Substitutions in a nanobody against a PHD-type domain-containing protein

The target is a PHD-type domain-containing protein from Dreissena polymorpha, possibly a single domain of it: MEREKTAAEKDRRDAQRALEADERKRLKEQEESEKIKRKEERVEKRLAREQEQKKNADEKRDRGKLANKKFTCGVCGMRGRVLDESKGIVWFECDEKVCGKWYHFECLHRSEQDYLRESMEEGESWYCKACKPWLYCEE

The starting binder is a nanobody of 116 residues: QVQLVESGGGLVQPGGRLRLSCAASGFTFSIYTMQWYRQSPGTERELVAAILRRRGPTDYGDSVKGRFTISRDNAKTTVYLEMNSLKPEDTATYYCSASFLLPKYWGRGTQVTVSS

Numbering runs sequentially along each chain and follows no antibody scheme. The site combines a hydrophobic patch (target Phe71, Val82 and Trp102), a second one around Phe92 and Met120, an exposed stretch of loop from Leu66 to Lys69, and the charged residues Arg81, Glu85 and Asp95. The nanobody meets it mainly through CDR2, with help from CDR1, CDR3 and the framework. All structures and binding changes described here are computed predictions, not observations.

The first trial is Asp59Met, in CDR2. The binder's aspartate forms a salt bridge with target Arg81, hydrogen-bonds to the backbone of Leu83 and packs against both residues and Val82. The predicted result, in short, is much worse than the starting design. No reliable binding mode emerges, plausibly because methionine cannot pair with the arginine's charge.

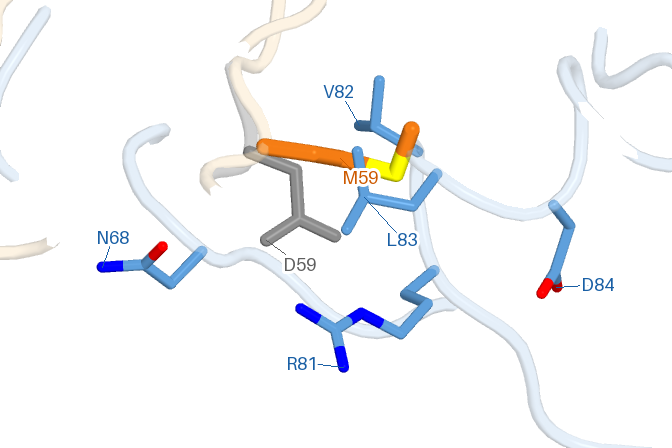
Asp59Met laid onto the earlier design's pose near target Arg81, Val82 and Leu83, with the old side chain gray, the new one orange and target residues blue. In every panel, a dashed line is a polar contact in that particular model; the discussion ignores those that don't recur across predictions.

Thr33Asn replaces a CDR1 threonine that rests against target Glu85 and hydrogen-bonds to it. As a result, predicted affinity decreases. Asparagine keeps both interactions, but binder Arg53 loses its bond to the target's Trp91 backbone, Arg54 leaves Met120 and Leu101 leaves Val90. The differently shaped side chain may preserve its own bond at its neighbours' expense.

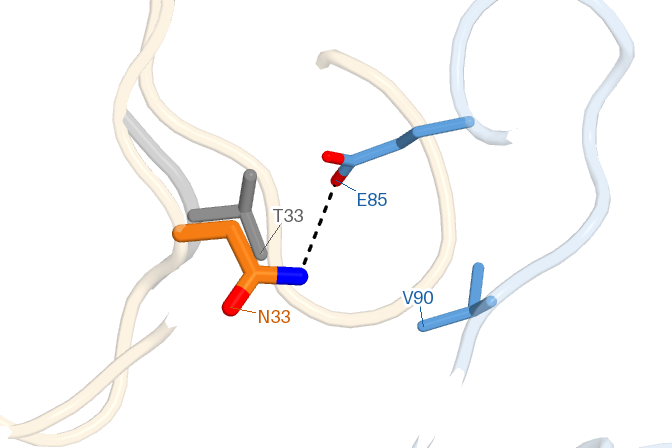
Thr33Asn beside target Glu85 and Val90.

Thr33Ile puts a hydrocarbon side chain at the same contact with target Glu85. Modelled affinity stands far below that of the starting design, and the binder cannot be placed with confidence. Isoleucine is branched like threonine but larger and without a hydroxyl, probably a poor match for a carboxylate.

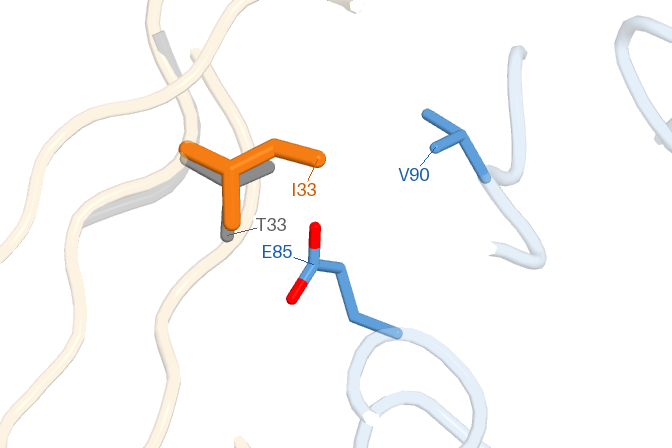
Thr33Ile with target Glu85 and Val90.

Gly56Val adds a side chain in CDR2, where the glycine only grazes target Leu66. The computed verdict is much worse, with no dependable pose. Glycine allows backbone angles that valine disfavors, so the cause may lie in the shape of the loop.

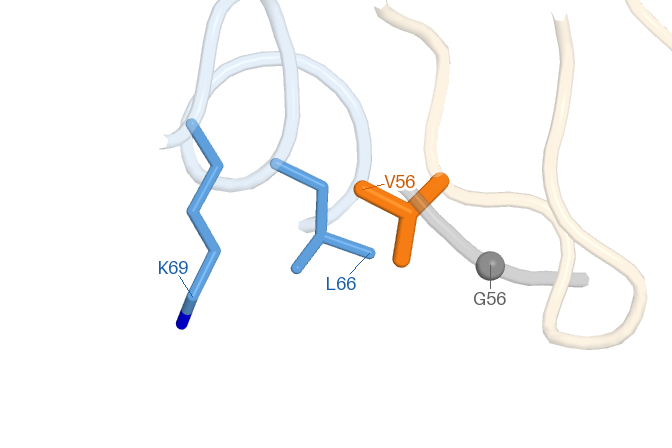
Gly56Val superimposed on the earlier design's pose, near target Leu66 and Lys69.

Arg53Asn shortens a CDR2 residue that forms a salt bridge with target Glu85, hydrogen-bonds to the Trp91 backbone and lies against Phe92. With this substitution, predicted affinity falls. Asparagine retains only the Phe92 contact, and binder Leu101 parts from target Val90. It apparently lacks the reach and charge for arginine's polar interactions.

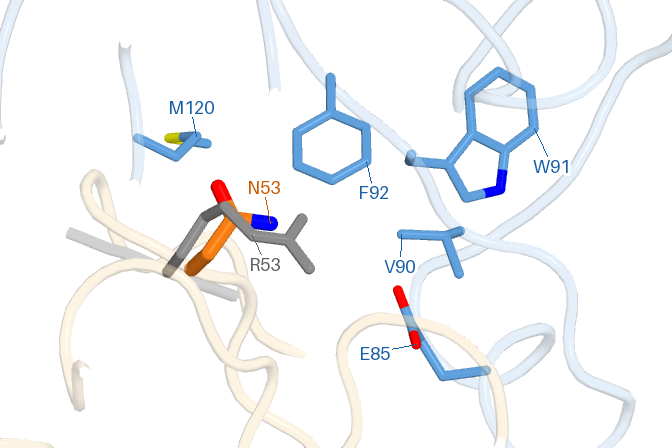
Arg53Asn among target Glu85, Trp91 and Phe92.

Arg55His alters a CDR2 residue that makes only glancing contact with target Leu66. Computed affinity is improved over the starting design. Histidine touches Leu66 just as lightly, so the contacts do not explain the gain. His55 is carried forward in the best design so far.

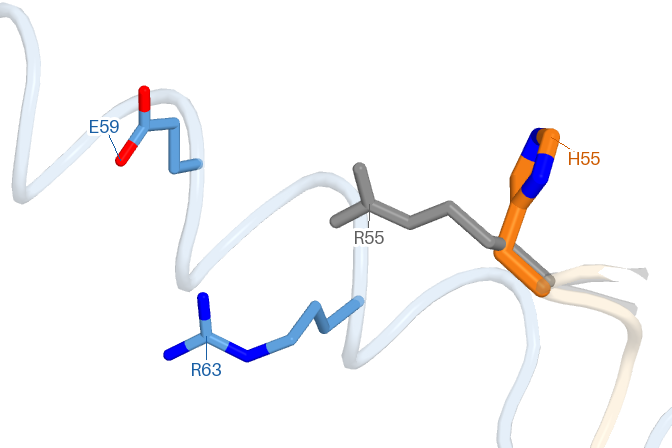
Arg55His with target Glu59 and Arg63.

Thr58Trp enlarges a CDR2 residue whose backbone hydrogen-bonds to the backbone of target Leu66 and Asn68. In a word, the prediction is better. Tryptophan keeps these bonds, adds a backbone bond to Lys69 and packs against Arg61, Leu66 and Ala67. Elsewhere, binder Tyr37 gains contact with target Ser86, Arg54 with Gln53, and His55 with Lys54. Binder Asp59 gives up its packing on Arg81 and its bonds to the Val82 and Leu83 backbone, but keeps its salt bridge. The broad indole ring probably covers surface that threonine cannot reach. The best design so far now carries His55 and Trp58.

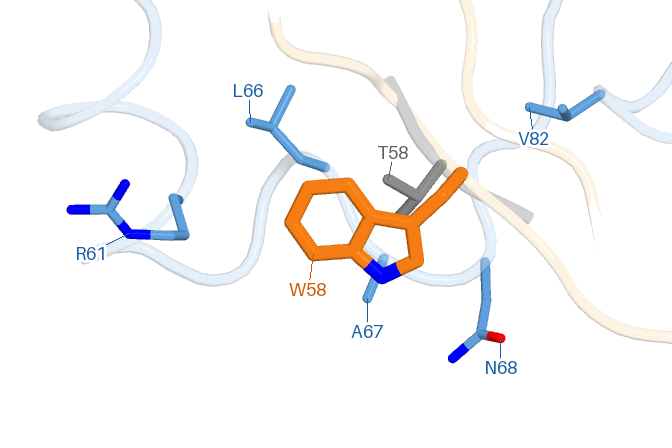
Thr58Trp beside target Arg61, Leu66, Ala67 and Asn68.

Leu101Pro changes a CDR3 leucine that sits against target Val90, Phe92 and Phe105. As a result, predicted affinity drops steeply from that of the best design so far. Proline touches only Val90, and binder Tyr37 loses target Ser86. The compact ring seems too short to reach the two phenylalanines and may also distort the loop.

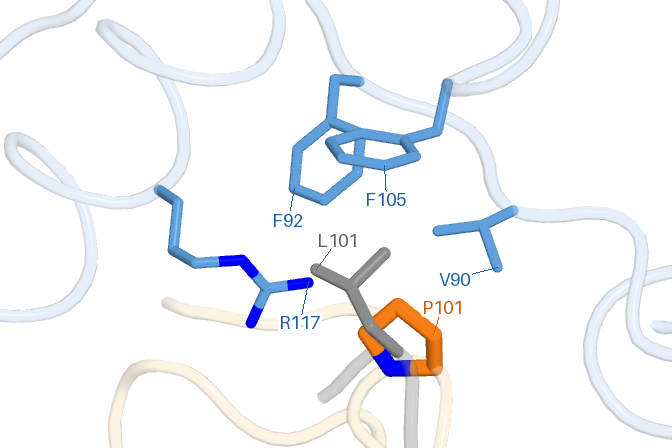
Leu101Pro facing target Val90, Phe92 and Phe105.

Pro57Leu replaces a CDR2 proline nestled among target Leu66, Lys69, Phe71, Val82 and Trp102. Modelled affinity is greatly diminished, and no credible complex results. Leucine is also hydrophobic, which suggests that proline's compact shape or its restraint of the backbone matters here.

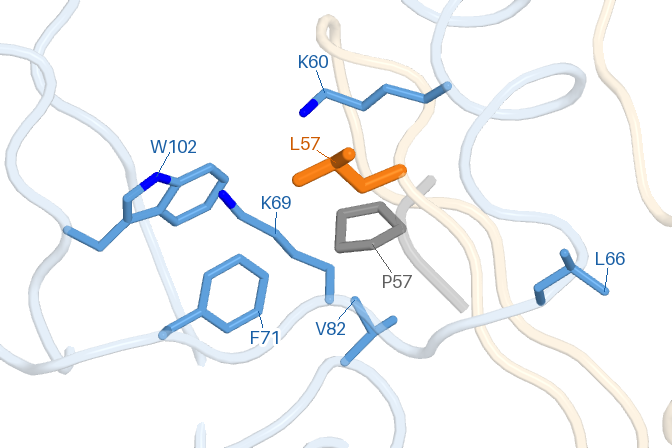
Pro57Leu amid target Leu66, Lys69, Phe71, Val82 and Trp102.

Ala50Tyr places a large ring at a CDR2 position where alanine just brushes target Val82 and Leu83. The prediction can be summed up as far worse, and the binder's placement is uncertain. There may be too little room for tyrosine, since a light contact need not imply an empty cavity.

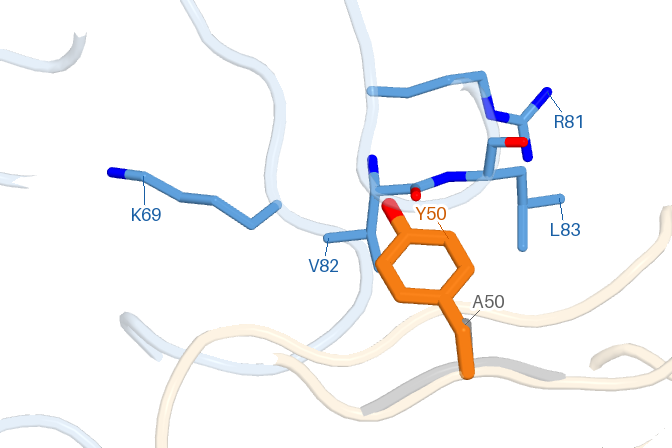
Ala50Tyr overlaid on the earlier design's pose, near target Val82 and Leu83.

Pro57Ile tests a side chain branched close to the backbone, in place of the proline that contacts target Phe71, Val82, Trp102 and their neighbours. Predicted affinity decreases sharply, with no trustworthy pose. Moving the branch evidently does not replace what the proline ring provides.

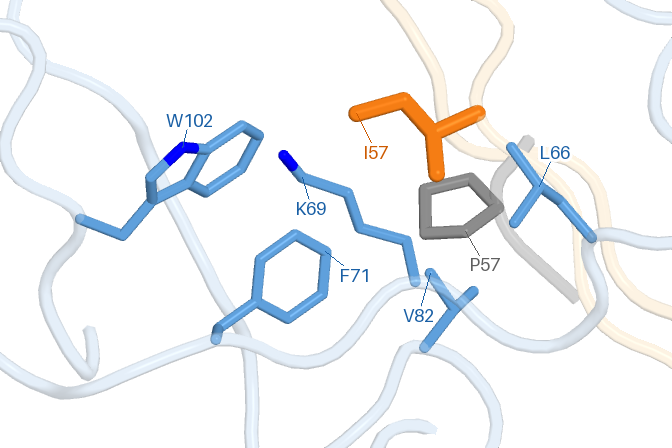
Pro57Ile near target Phe71, Val82 and Trp102.

Asp59Ser substitutes a small polar residue for the aspartate, which now packs against target Asn68, Val82 and Leu83 while pairing with Arg81. Computed affinity ends far below that of the best design so far, without a well-defined binding mode. Serine and methionine differ in size and polarity but are both neutral, which points to the lost negative charge.

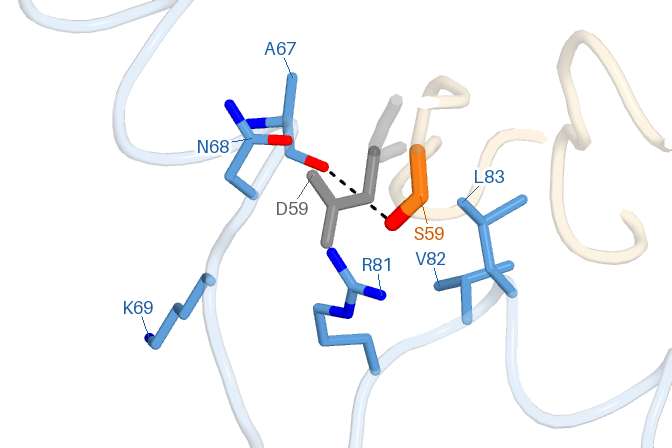
Asp59Ser with target Asn68, Arg81, Val82 and Leu83.

Pro57Thr brings a smaller, partly polar residue to proline's seat against target Phe71, Val82 and Trp102. Put briefly, the prediction is much worse, and the pose is unresolved. Threonine is close to proline in size, so bulk alone is an unlikely explanation. What all three replacements lack is the ring that holds the backbone in shape.

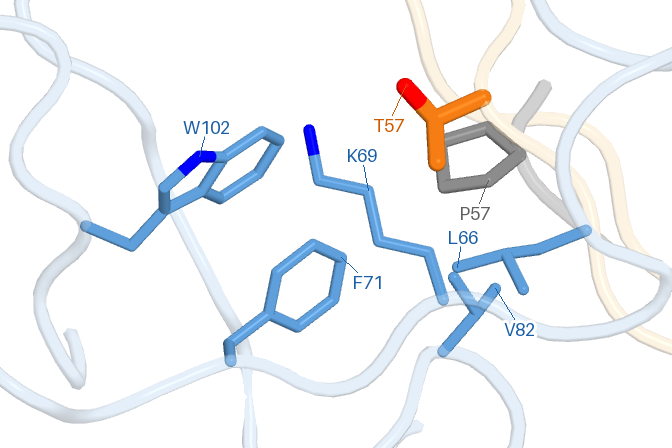
Pro57Thr beside target Phe71, Val82 and Trp102.

Arg53Met exchanges arginine for a long, neutral side chain. In the best design so far, this arginine bonds to the target's Trp91 backbone and lies against Phe92, though it no longer pairs with Glu85. The substitution causes a large fall in predicted affinity and leaves no convincing complex. Methionine can mimic arginine's hydrocarbon stem, so the missing polar tip is the likely cause.

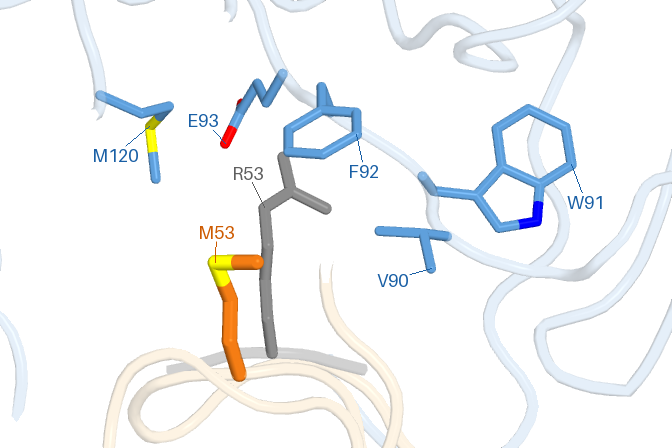
Arg53Met next to target Trp91 and Phe92.

Trp58Ile removes the indole that covers target Arg61, Leu66 and Ala67, at a position whose backbone bonds to Leu66, Asn68 and Lys69. Modelled affinity is much reduced relative to the best design so far, and the binder has no reliable orientation. Hydrophobicity alone seems insufficient, although it is unclear why isoleucine fails to give a pose when the similarly branched threonine gives one.

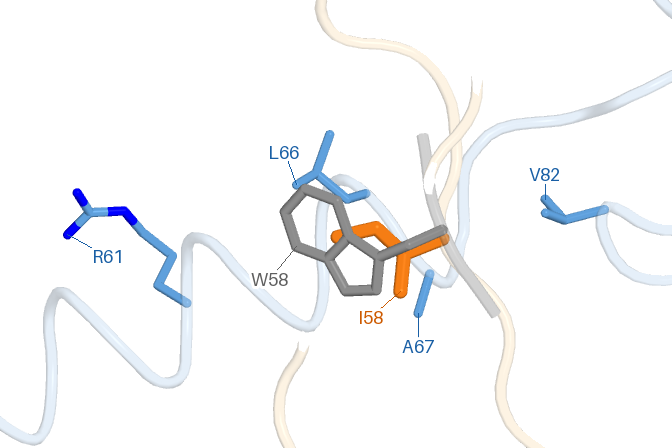
Trp58Ile near target Arg61, Leu66 and Ala67.

Arg53Gly deletes the side chain that contacts target Phe92 and the Trp91 backbone. The computed verdict is far worse, with no secure placement. Glycine can supply neither interaction and may loosen the loop. Like asparagine and methionine, it lacks a hydrogen-bond donor at the end of a long arm.

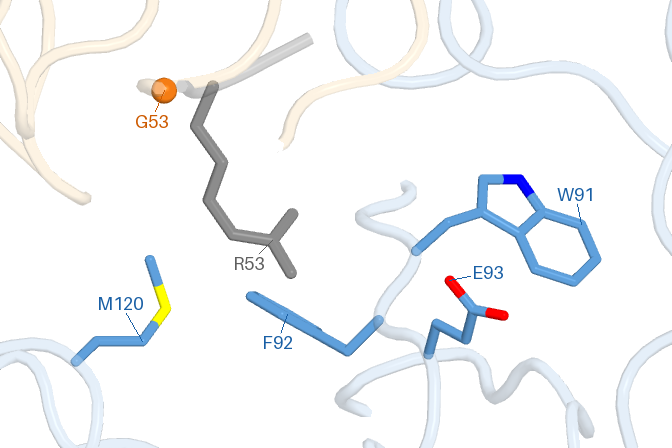
Arg53Gly with target Trp91 and Phe92.

Trp58Met offers a flexible chain in place of the ring lying on target Arg61, Leu66 and Ala67. As a result, predicted affinity declines steeply. Methionine still packs on Leu66 and Ala67 and keeps the backbone bonds to Leu66 and Asn68, but loses the Arg61 contact and the Lys69 bond. The contacts that binder Tyr37, Arg54 and His55 gained with tryptophan also vanish, while Thr33 regains a bond to target Glu85 and Asp59 recovers contacts with Arg81 and Val82. This reversal suggests that the indole helps set how the whole binder sits.

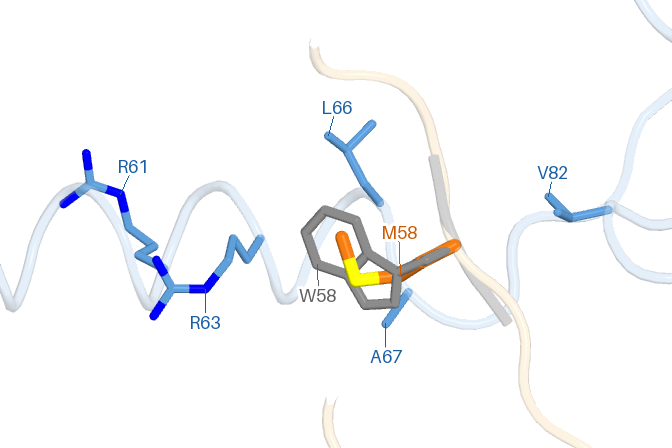
Trp58Met beside target Arg61, Leu66 and Ala67.

Leu52Tyr enlarges a CDR2 leucine that packs against target Phe71, Val82 and Trp102. Computed affinity is far lower than in the best design so far. Tyrosine keeps Trp102, packs on Trp91 and bonds to its backbone, and binder Gln35 gains a bond to target Glu85. However, position 52 loses Phe71 and Val82, while binder Arg54, Phe100 and Leu101 lose Met120, Phe92 and Val90, respectively. The new hydrogen bonds apparently cannot repay the disrupted packing.

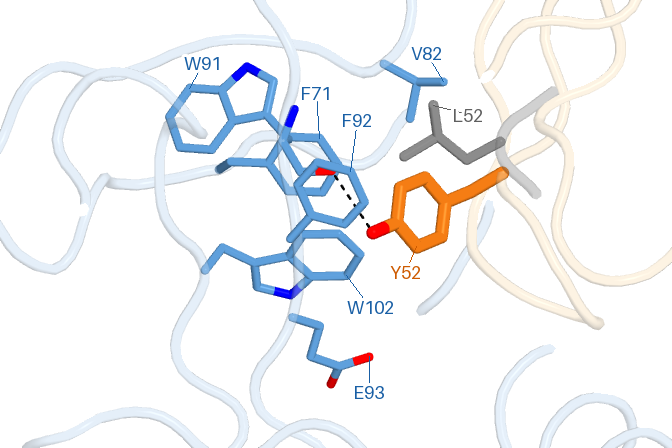
Leu52Tyr among target Phe71, Val82, Trp91 and Trp102.

The best design overall combines Arg55His and Thr58Trp. It is predicted to bind far better than the start, with moderate confidence in the modelled interface.

Its sequence is: QVQLVESGGGLVQPGGRLRLSCAASGFTFSIYTMQWYRQSPGTERELVAAILRRHGPWDYGDSVKGRFTISRDNAKTTVYLEMNSLKPEDTATYYCSASFLLPKYWGRGTQVTVSS

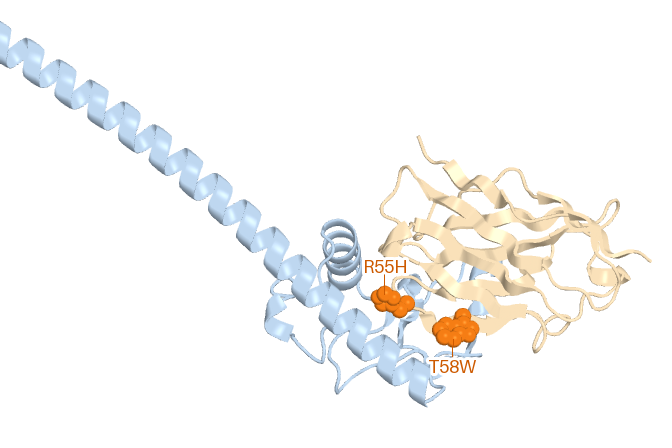
The final complex, with the target pale blue, the binder pale orange and the substituted side chains His55 and Trp58 as orange spheres.

The predictions favor a binder whose CDR2 carries most of the interface. Leu52 and Pro57 fit the target's Phe71, Val82 and Trp102 patch, and position 58 does best with a broad aromatic ring against Arg61 while its backbone pairs with the target loop. Position 59 calls for a negative charge opposite Arg81, and position 53 for arginine's long reach to the Trp91 backbone. Histidine is preferred to arginine at 55, for reasons that remain unclear. Outside CDR2, the model favors small, polar Thr33 beside Glu85 and a hydrophobic residue at 101 long enough to reach Phe92 and Phe105. Binder Arg54, paired with Asp95, and Ile31 and Phe100, against Met120, also contribute contacts but are untested.

The predictions argue against added bulk at Ala50, Leu52 or Gly56, against replacing Pro57, against neutral residues at 53 or 59, against aliphatic substitutes for Trp58 and against proline at 101.